We start with a nanobody, a single antibody domain, set against the bacterial regulatory protein RecX.

The target sequence: MARIMELGYLDDAEYTLRRARLLAERGYGDFSIESSLEGLGLPAQMIYDALMKIREEFAEENRIAMLMEKRDGTNRQKMIRFLAGRGFPFDKILNVMGGDD

The starting nanobody: QVQLQESGGGLVQAGGSLRLSCTYSGQTSDILLLGWFRQAPGKERETVATILVSDDLTQYADAVKGRFTISRDNAKDTVYLEMNSLKPEDTAVYYCASVTFTPSRGVYYNWGQGTQVTVSS

A model of the two together, with the target as the first chain:
């Protein structure tokens, strides 16, 4: 449940940031990272601060681009479904794919 | 081509509710997702809620989470936006849109004409 509730607040903030960074490097979007950290019982303000920092380090658009490059040849419909399932917002997915009118 | 037509906009007091409807027609088999977008005076158009056609996965803007619900009725080719607990800052023209993929053109949008929602305090 709240497995890290006994850690100090500074320890929790460092853990939150390290966890968020790991998930971003594994190709997860901020929706999924936020959901994962909430599931661990971490405070909402710590999650918000960590996501702000991670966006500066490794923007969602760059994570999307990395995943698309690794999965070259996947059709567009399956690619969008995959990226959305990783927790990326549709508008950023579409922007990286170059889709607009 | 996909044609979209919104309805259900209007004037409502803060705290009230509205349901927007959008019927879509034409070459609908290539639609990847449907969505509601809004544009307030002096602001850029922003995403409100989107729904993926393949399995109805939804996403919402932070400002509307818990208050707005996107859904669709496949049998009627209609997407809805249920808006509850409306605030004056929700005042905008609301647009329905589809995102379509074709091999020749890639990913592109088709837009409705919009419907005005005005929330008075």
């Amino acid at each position: 449940m709240a497995r890290i509730m006994e850690l100090g607040y500074l320890d929790d903030a460092e853990y939150t940031l390290r966890r968020a960074r790991l998930l971003a490097e594994r190709g997860y979007g901020d929706f999924s990272i936020e959901s994962s950290l909430e599931g661990l019982g971490l405070p909402a303000q710590m999650i918000y601060d960590a996501l702000m920092k991670i966006r500066e380090e490794f923007a969602e658009e760059n994570r999307i681009a990395m995943l698309m490059e690794k999965r070259d040849g996947t059709n567009r419909q399956k690619m969008i479904r995959f990226l959305a399932g990783r927790g990326f917002p549709f508008d950023k997915i579409l922007n990286v794919m170059g889709g607009d009118d | 081509q996909v044609q979209l037509q919104e309805s259900g906009g209007g004037l409502v007091q803060a705290g009230g509710s509205l349901r927007l409807s959008c019927t879509y027609s034409g070459q609908t088999s290539d639609i990847l997702l449907l969505g509601w977008f809004r544009q307030a005076p002096g602001k850029e158009r922003e995403t409100v809620a989107t729904i993926l056609v393949s399995d109805d996965l939804t996403q919402y803007a932070d400002a509307v989470k818990g208050r707005f619900t996107i859904s669709r009725d496949n049998a009627k080719d209609t997407v809805y936006l249920e808006m509850n607990s409306l605030k004056p800052e929700d005042t905008a023209v609301y647009y329905c849109a589809s995102v379509t993929f074709t091999p020749s053109r890639g990913v592109y949008y088709n837009w409705g004409q919009g419907t005005q929602v005005t929330v008075s305090s």

Residues are numbered sequentially along each chain, with no antibody numbering scheme. Every structure and effect we discuss comes from a computer model's assessment of the interface, and none is measured.

The nanobody sits on a largely helical patch near the target's C-terminus. From CDR1, Leu32 lies against the target's Gln77 and Ile80, and Leu33 against Phe90 and Leu94. In CDR2, Thr50 touches the target's Phe90, Leu52 meets Ile80 and Arg81, Asp55 forms a salt bridge with Arg81, and Gln59 hydrogen-bonds to the backbone of Phe88 and Phe90. From CDR3, Val99, Phe101 and Val107 rest on the target's Leu94, Arg76 and Gly99, respectively. This design is our current lead.

## Candidate 1: I31M and N110D

With I31M in CDR1 and N110D in CDR3, the nanobody is more likely to bind, by the model. Ile31 has no stable contact, whereas Met31 makes a backbone hydrogen bond to the target's Gln77. Position 110 makes no lasting contact as either residue. The binder's Phe101 and Val107 both gain the target's Met97, while Val107 leaves Gly99. We cannot divide the credit, and both mutations enter the current lead.

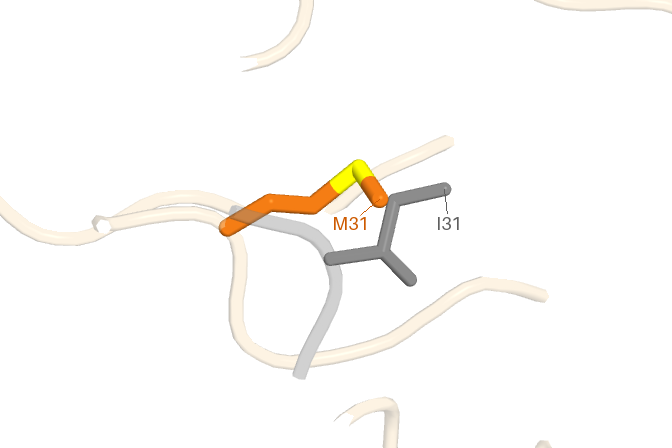
The I31M site, with no target residue near enough to draw; close-ups show old side chains in gray, new ones in orange and target residues in blue. Here and below, any dashes link polar atoms that lie close in one sampled model; the description keeps to bonds found in a majority of the models.

## Candidate 2: V99I

V99I, in CDR3, is predicted to be helpful. Both valine and isoleucine lie against the target's Leu94, and the binder's Leu52 loses a contact with Phe90, so the contacts alone don't explain the gain. Perhaps one extra carbon fills the hydrophobic space better while preserving valine's branched shape. Ile99 joins the current lead.

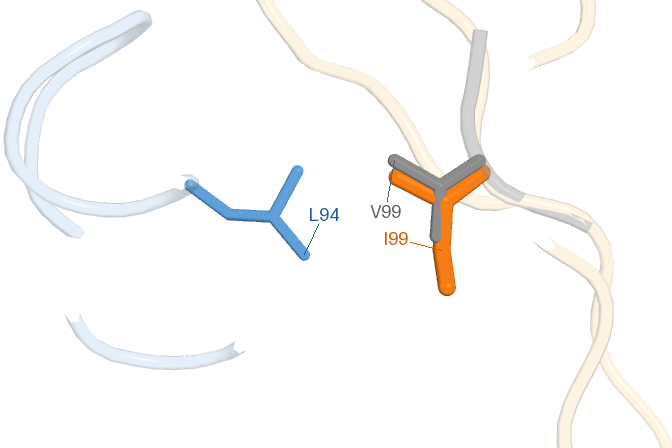
V99I beside the target's Leu94.

## Candidate 3: F101I

Also in CDR3, F101I leaves the nanobody less likely to bind, by the model. Phenylalanine spans the target's Arg76 and Met97, but isoleucine reaches only Arg76. The binder's Met31 also loses its hydrogen bond, Leu52 leaves Ile80, and Val107 leaves Met97. A broad ring seems better suited to bridging this gap, and we keep Phe101.

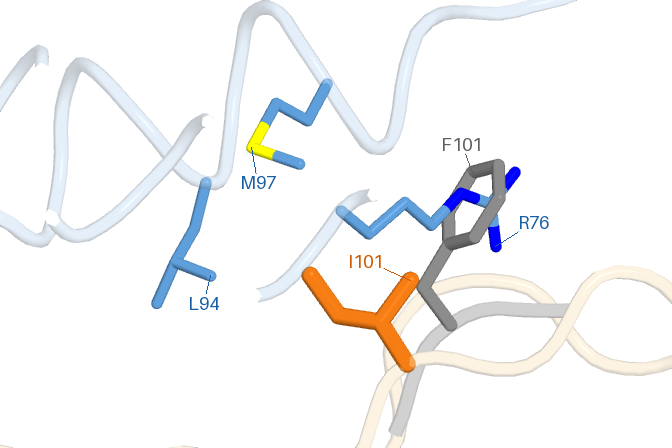
F101I with the target's Arg76, Leu94 and Met97.

## Candidate 4: L57P and V107A

Pairing L57P in CDR2 with V107A in CDR3 is predicted to be very harmful. In the current lead, Leu57 touches the target's Phe90, and Val107 covers Leu94, Met97 and Gly98. The model cannot place the mutant reliably, so we have no new contacts to read. Proline may distort the backbone, and alanine offers less hydrophobic surface. Neither is kept.

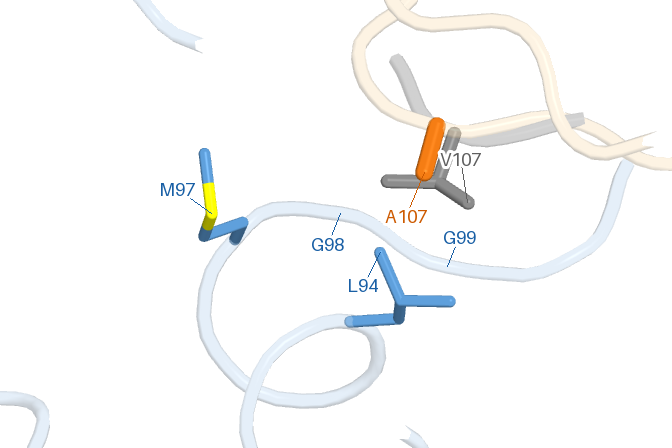
V107A with the target's Leu94, Met97, Gly98 and Gly99.

## Candidate 5: L33V and L52V

L33V in CDR1 and L52V in CDR2 make the candidate far less likely to bind, by the model. Leu33 ordinarily meets the target's Ile80, Phe90 and Leu94, while Leu52 meets Ile80 and Arg81. With two valines, no convincing docked arrangement emerges. Shorter side chains may fail to reach this surface, though we cannot say which matters more. Both leucines stay.

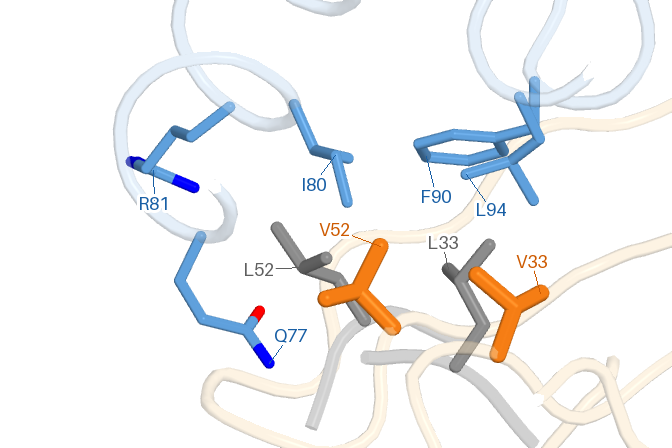
L52V and L33V among the target's Gln77, Ile80, Arg81, Phe90 and Leu94.

## Candidate 6: L32D

The prediction for L32D, in CDR1, is that it is strongly harmful. Leu32 rests on the target's Arg76 and Gln77. Aspartate touches Arg76 and Ile80 and forms a salt bridge with Arg76, which also gains a backbone hydrogen bond from the binder's Asp30. But the binder's Val107 loses Met97 and Gly98. The new charge pair apparently cannot repay the loss of leucine's hydrophobic fit, so the current lead stands.

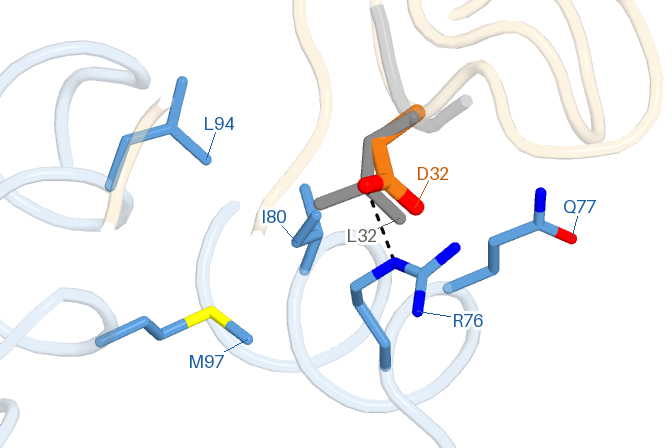
L32D with the target's Arg76, Gln77, Ile80, Leu94 and Met97.

## Candidate 7: L57S and I99R

Next come L57S and I99R, and the result is much less likely to bind, by the model. Leu57 and Ile99 normally contact the target's Phe90 and Leu94, respectively; the mutant has no dependable placement. A small polar group and a long charged one are plausibly poor partners for those greasy residues, but their effects are not separated. We drop both.

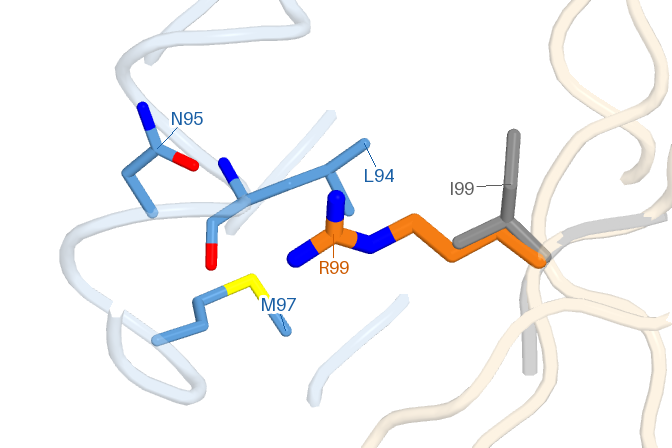
I99R laid onto the earlier design's pose, near the target's Leu94, Asn95 and Met97.

## Candidate 8: L32I and V107A

Together, L32I and V107A are predicted to be harmful. Position 32 trades the target's Arg76 for Ile80 while keeping Gln77. Ala107 only grazes Leu94, where valine also covers Met97 and Gly98. The binder's Leu57 gains Ala84, but Met31 loses its hydrogen bond and Leu52 leaves Ile80. The current lead is unchanged. Since Ala107 still permits docking here, proline may be the larger problem in candidate 4.

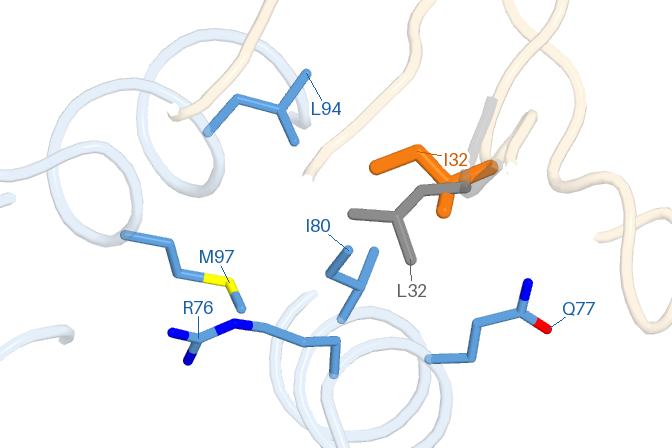
L32I with the target's Arg76, Gln77, Ile80, Leu94 and Met97.

## Candidate 9: S29G

By the model, S29G in CDR1 makes the nanobody less likely to bind. Ser29 has a backbone hydrogen bond to the target's Gln77, while glycine holds no consistent contact. Glycine has the same backbone groups, so its extra flexibility may be what lets the bond slip. Serine stays.

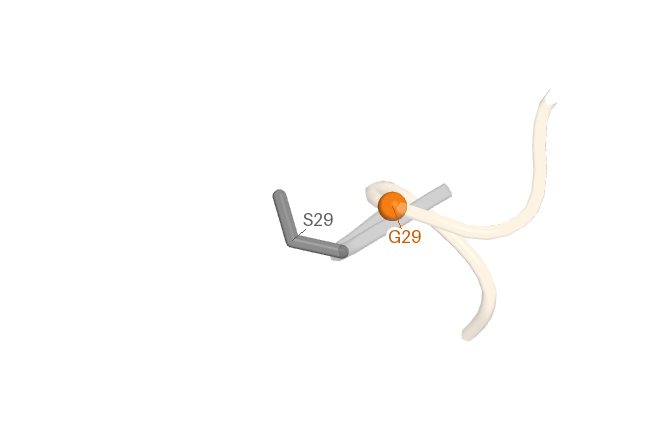
The S29G site, with no target residue close enough to draw.

## Candidate 10: L57F and I99L

The combination of L57F and I99L is predicted to be severely harmful. The original residues touch the target's Phe90 and Leu94, and without them the model finds no trustworthy pose. Both replacements are hydrophobic, which suggests that shape matters too: the ring may crowd position 57, or leucine may branch in an awkward place at 99. We keep the current lead.

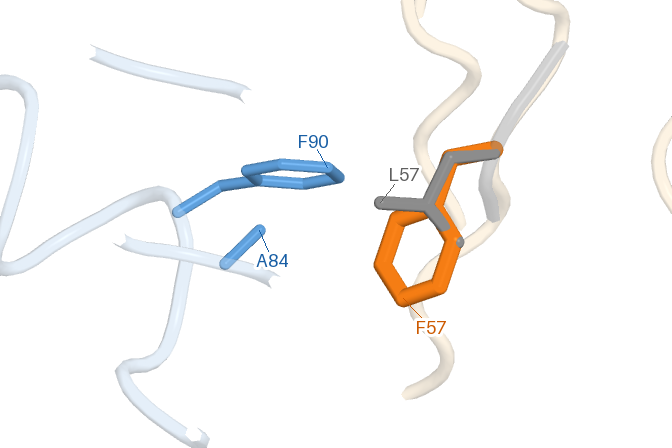
L57F laid onto the earlier design's pose, beside the target's Ala84 and Phe90.

## Candidate 11: L32Q

With L32Q, the candidate is less likely to bind, by the model. Glutamine keeps the target's Gln77 but exchanges Arg76 for Ile80. Elsewhere on the binder, Met31 loses its hydrogen bond, Leu52 leaves Ile80, and Val107 leaves Met97. An amide seems a poor substitute for leucine's nonpolar tip, and it is not adopted.

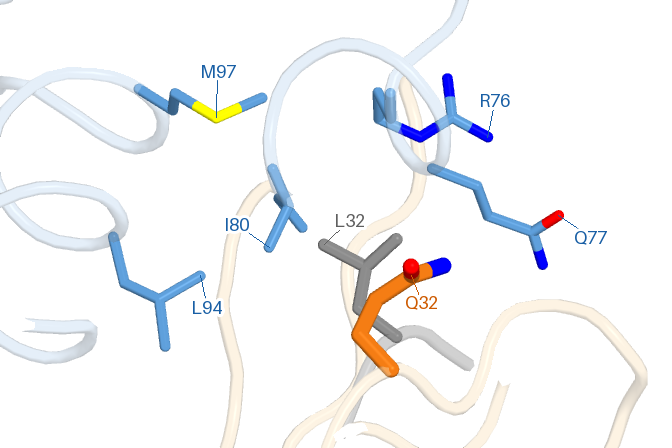
L32Q with the target's Arg76, Gln77, Ile80, Leu94 and Met97.

## Candidate 12: L33I and D55E

L33I in CDR1 and D55E in CDR2 look chemically conservative, and are predicted to be very harmful. Ile33 retains only the target's Phe90, losing Ile80 and Leu94. Glu55 hardly reaches Arg81, aspartate's salt-bridge partner. The nanobody shifts: its Lys65 pairs with the target's Glu34 and its Leu52 moves from Ile80 to Phe90, while Met31 and Leu32 lose Gln77. Matching chemistry apparently cannot replace matching geometry, and neither mutation is kept.

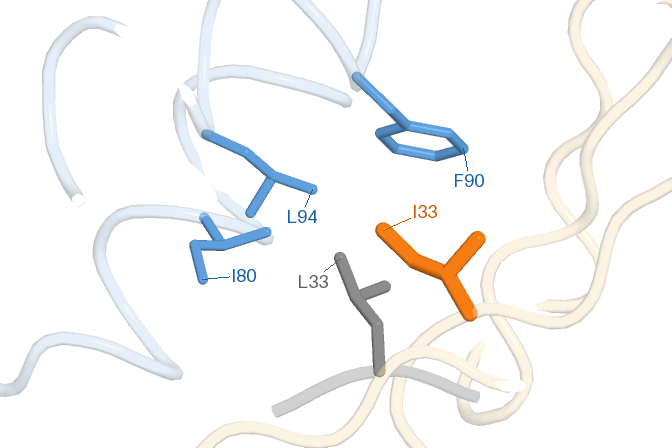
L33I with the target's Ile80, Phe90 and Leu94.

## Candidate 13: L32I

On its own, L32I is predicted to be harmful. Isoleucine holds the target's Gln77 but loses Arg76. The binder's Leu52 moves from Ile80 to Phe90, Leu57 gains Ala84, and Val107 loses Met97. Since even leucine's isomer falls short, as do aspartate and glutamine, this position probably depends on leucine's particular shape. Leu32 remains.

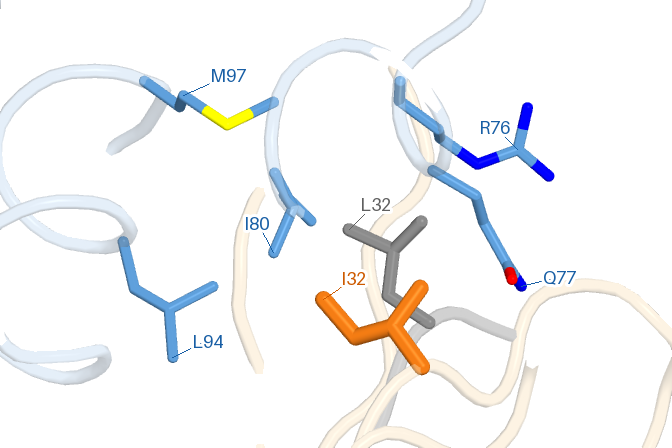
L32I alone, with the target's Arg76, Gln77, Ile80, Leu94 and Met97.

## Candidate 14: L33E and D55P

A nanobody carrying L33E and D55P is far less likely to bind, by the model. It adopts a different pose altogether. Glu33 abandons the target's Ile80, Phe90 and Leu94 for a salt bridge with Arg26 and a hydrogen bond with Tyr28. Pro55 lies against Ser35 and Ser36, with no Arg81 salt bridge. Charging a hydrophobic anchor while removing a charge pair likely makes the original site untenable. The current lead holds.

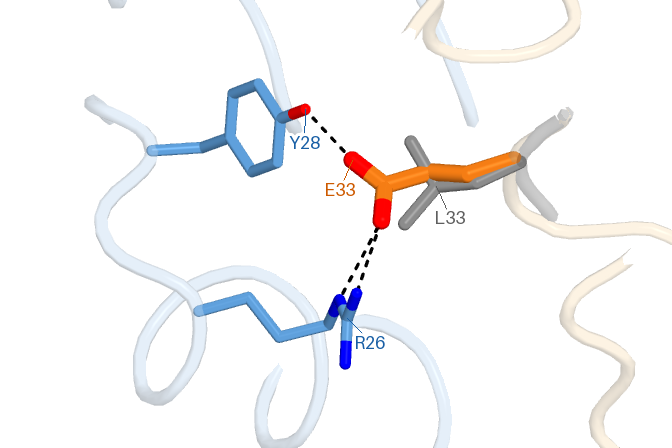
L33E with the target's Arg26 and Tyr28, the old binder laid onto the new pose.

## Candidate 15: T50H and F101W

T50H in CDR2 and F101W in CDR3 are predicted to be helpful as a pair. Each keeps its partners on the target: Phe90 for position 50, and Arg76 and Met97 for 101. The binder's framework residue Thr47 now touches and hydrogen-bonds to Asp91, and Leu52 gains Phe90. The larger side chains may cover their partners more fully, though neither is tested alone. This becomes the current lead.

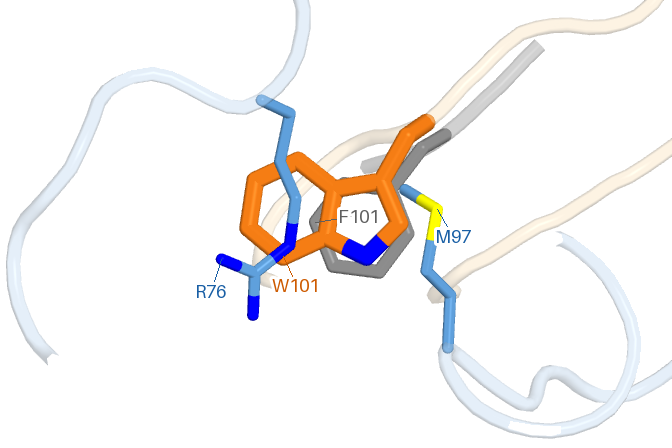
F101W with the target's Arg76 and Met97.

## Candidate 16: L33F and W101F

Introducing L33F along with the reversion W101F leaves the design much less likely to bind, by the model. Phe33 keeps the target's Ile80, Phe90 and Leu94, but Phe101 reaches only Arg76, losing Met97. The binder's Leu52 leaves Phe90, Leu57 leaves Arg81, and Val107 loses a backbone hydrogen bond with Gly98. Phe101 reaches Met97 in earlier leads, so a bulky Phe33 may be propping the surfaces apart, although the mutations are not separated. We keep neither.

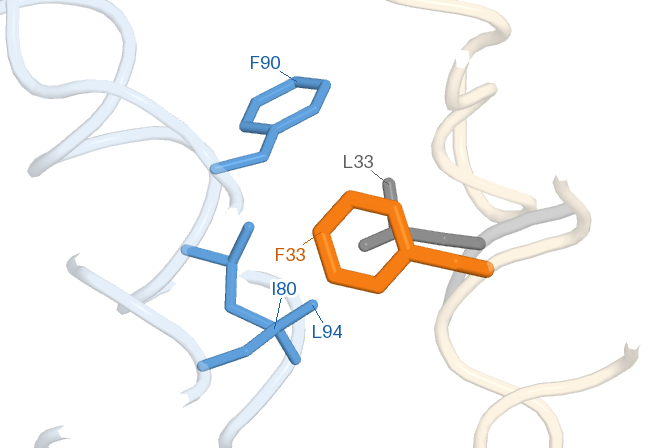
L33F with the target's Ile80, Phe90 and Leu94.

## What this target wants

The best design is candidate 15, carrying I31M, T50H, V99I, F101W and N110D. By the model, it is far more likely to bind than the starting nanobody, and its interface is predicted with confidence.

Its sequence: QVQLQESGGGLVQAGGSLRLSCTYSGQTSDMLLLGWFRQAPGKERETVAHILVSDDLTQYADAVKGRFTISRDNAKDTVYLEMNSLKPEDTAVYYCASITWTPSRGVYYDWGQGTQVTVSS

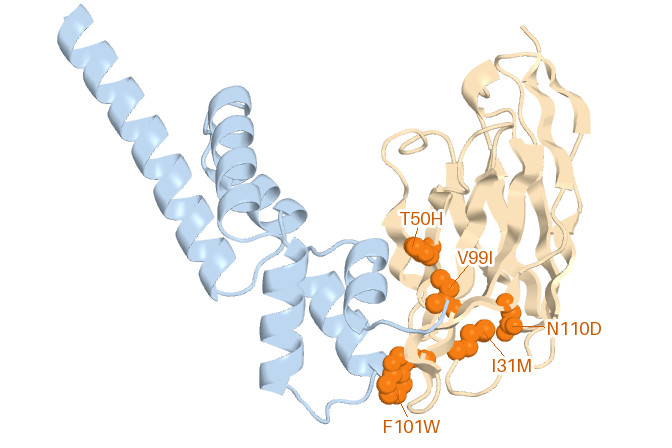
The whole final complex, with the target in pale blue, the binder in pale orange, and side chains that differ from the start as orange spheres.

The predictions favor closely fitted hydrophobic side chains over the target's Ile80, Phe90, Leu94 and Met97. On the binder, that means leucines at 33, 52 and 57, isoleucine at 99 and valine at 107, with histidine at 50 against Phe90. Leucine is preferred at 32, beside the target's Arg76 and Gln77, and a large aromatic at 101, spanning Arg76 and Met97. The evidence is most direct at 32, 99 and 101, where single mutations are tested.

Polar contacts surround this core in the modelled complex. The binder's Asp55 pairs with Arg81, Thr47 bonds to Asp91, and Gln59 bonds to the backbone of Phe88 and Phe90. Backbone hydrogen bonds tie the binder's Met31 to Gln77, and its Arg105, Val107 and Tyr109 to the target's tail.

The predictions argue against charged or polar replacements for the core's aliphatic residues, even when a salt bridge results, and against glycine at 29 or mutation pairs that include a proline in CDR2. They also discourage treating hydrophobic residues as interchangeable: on this surface, length and branching appear to matter along with chemistry.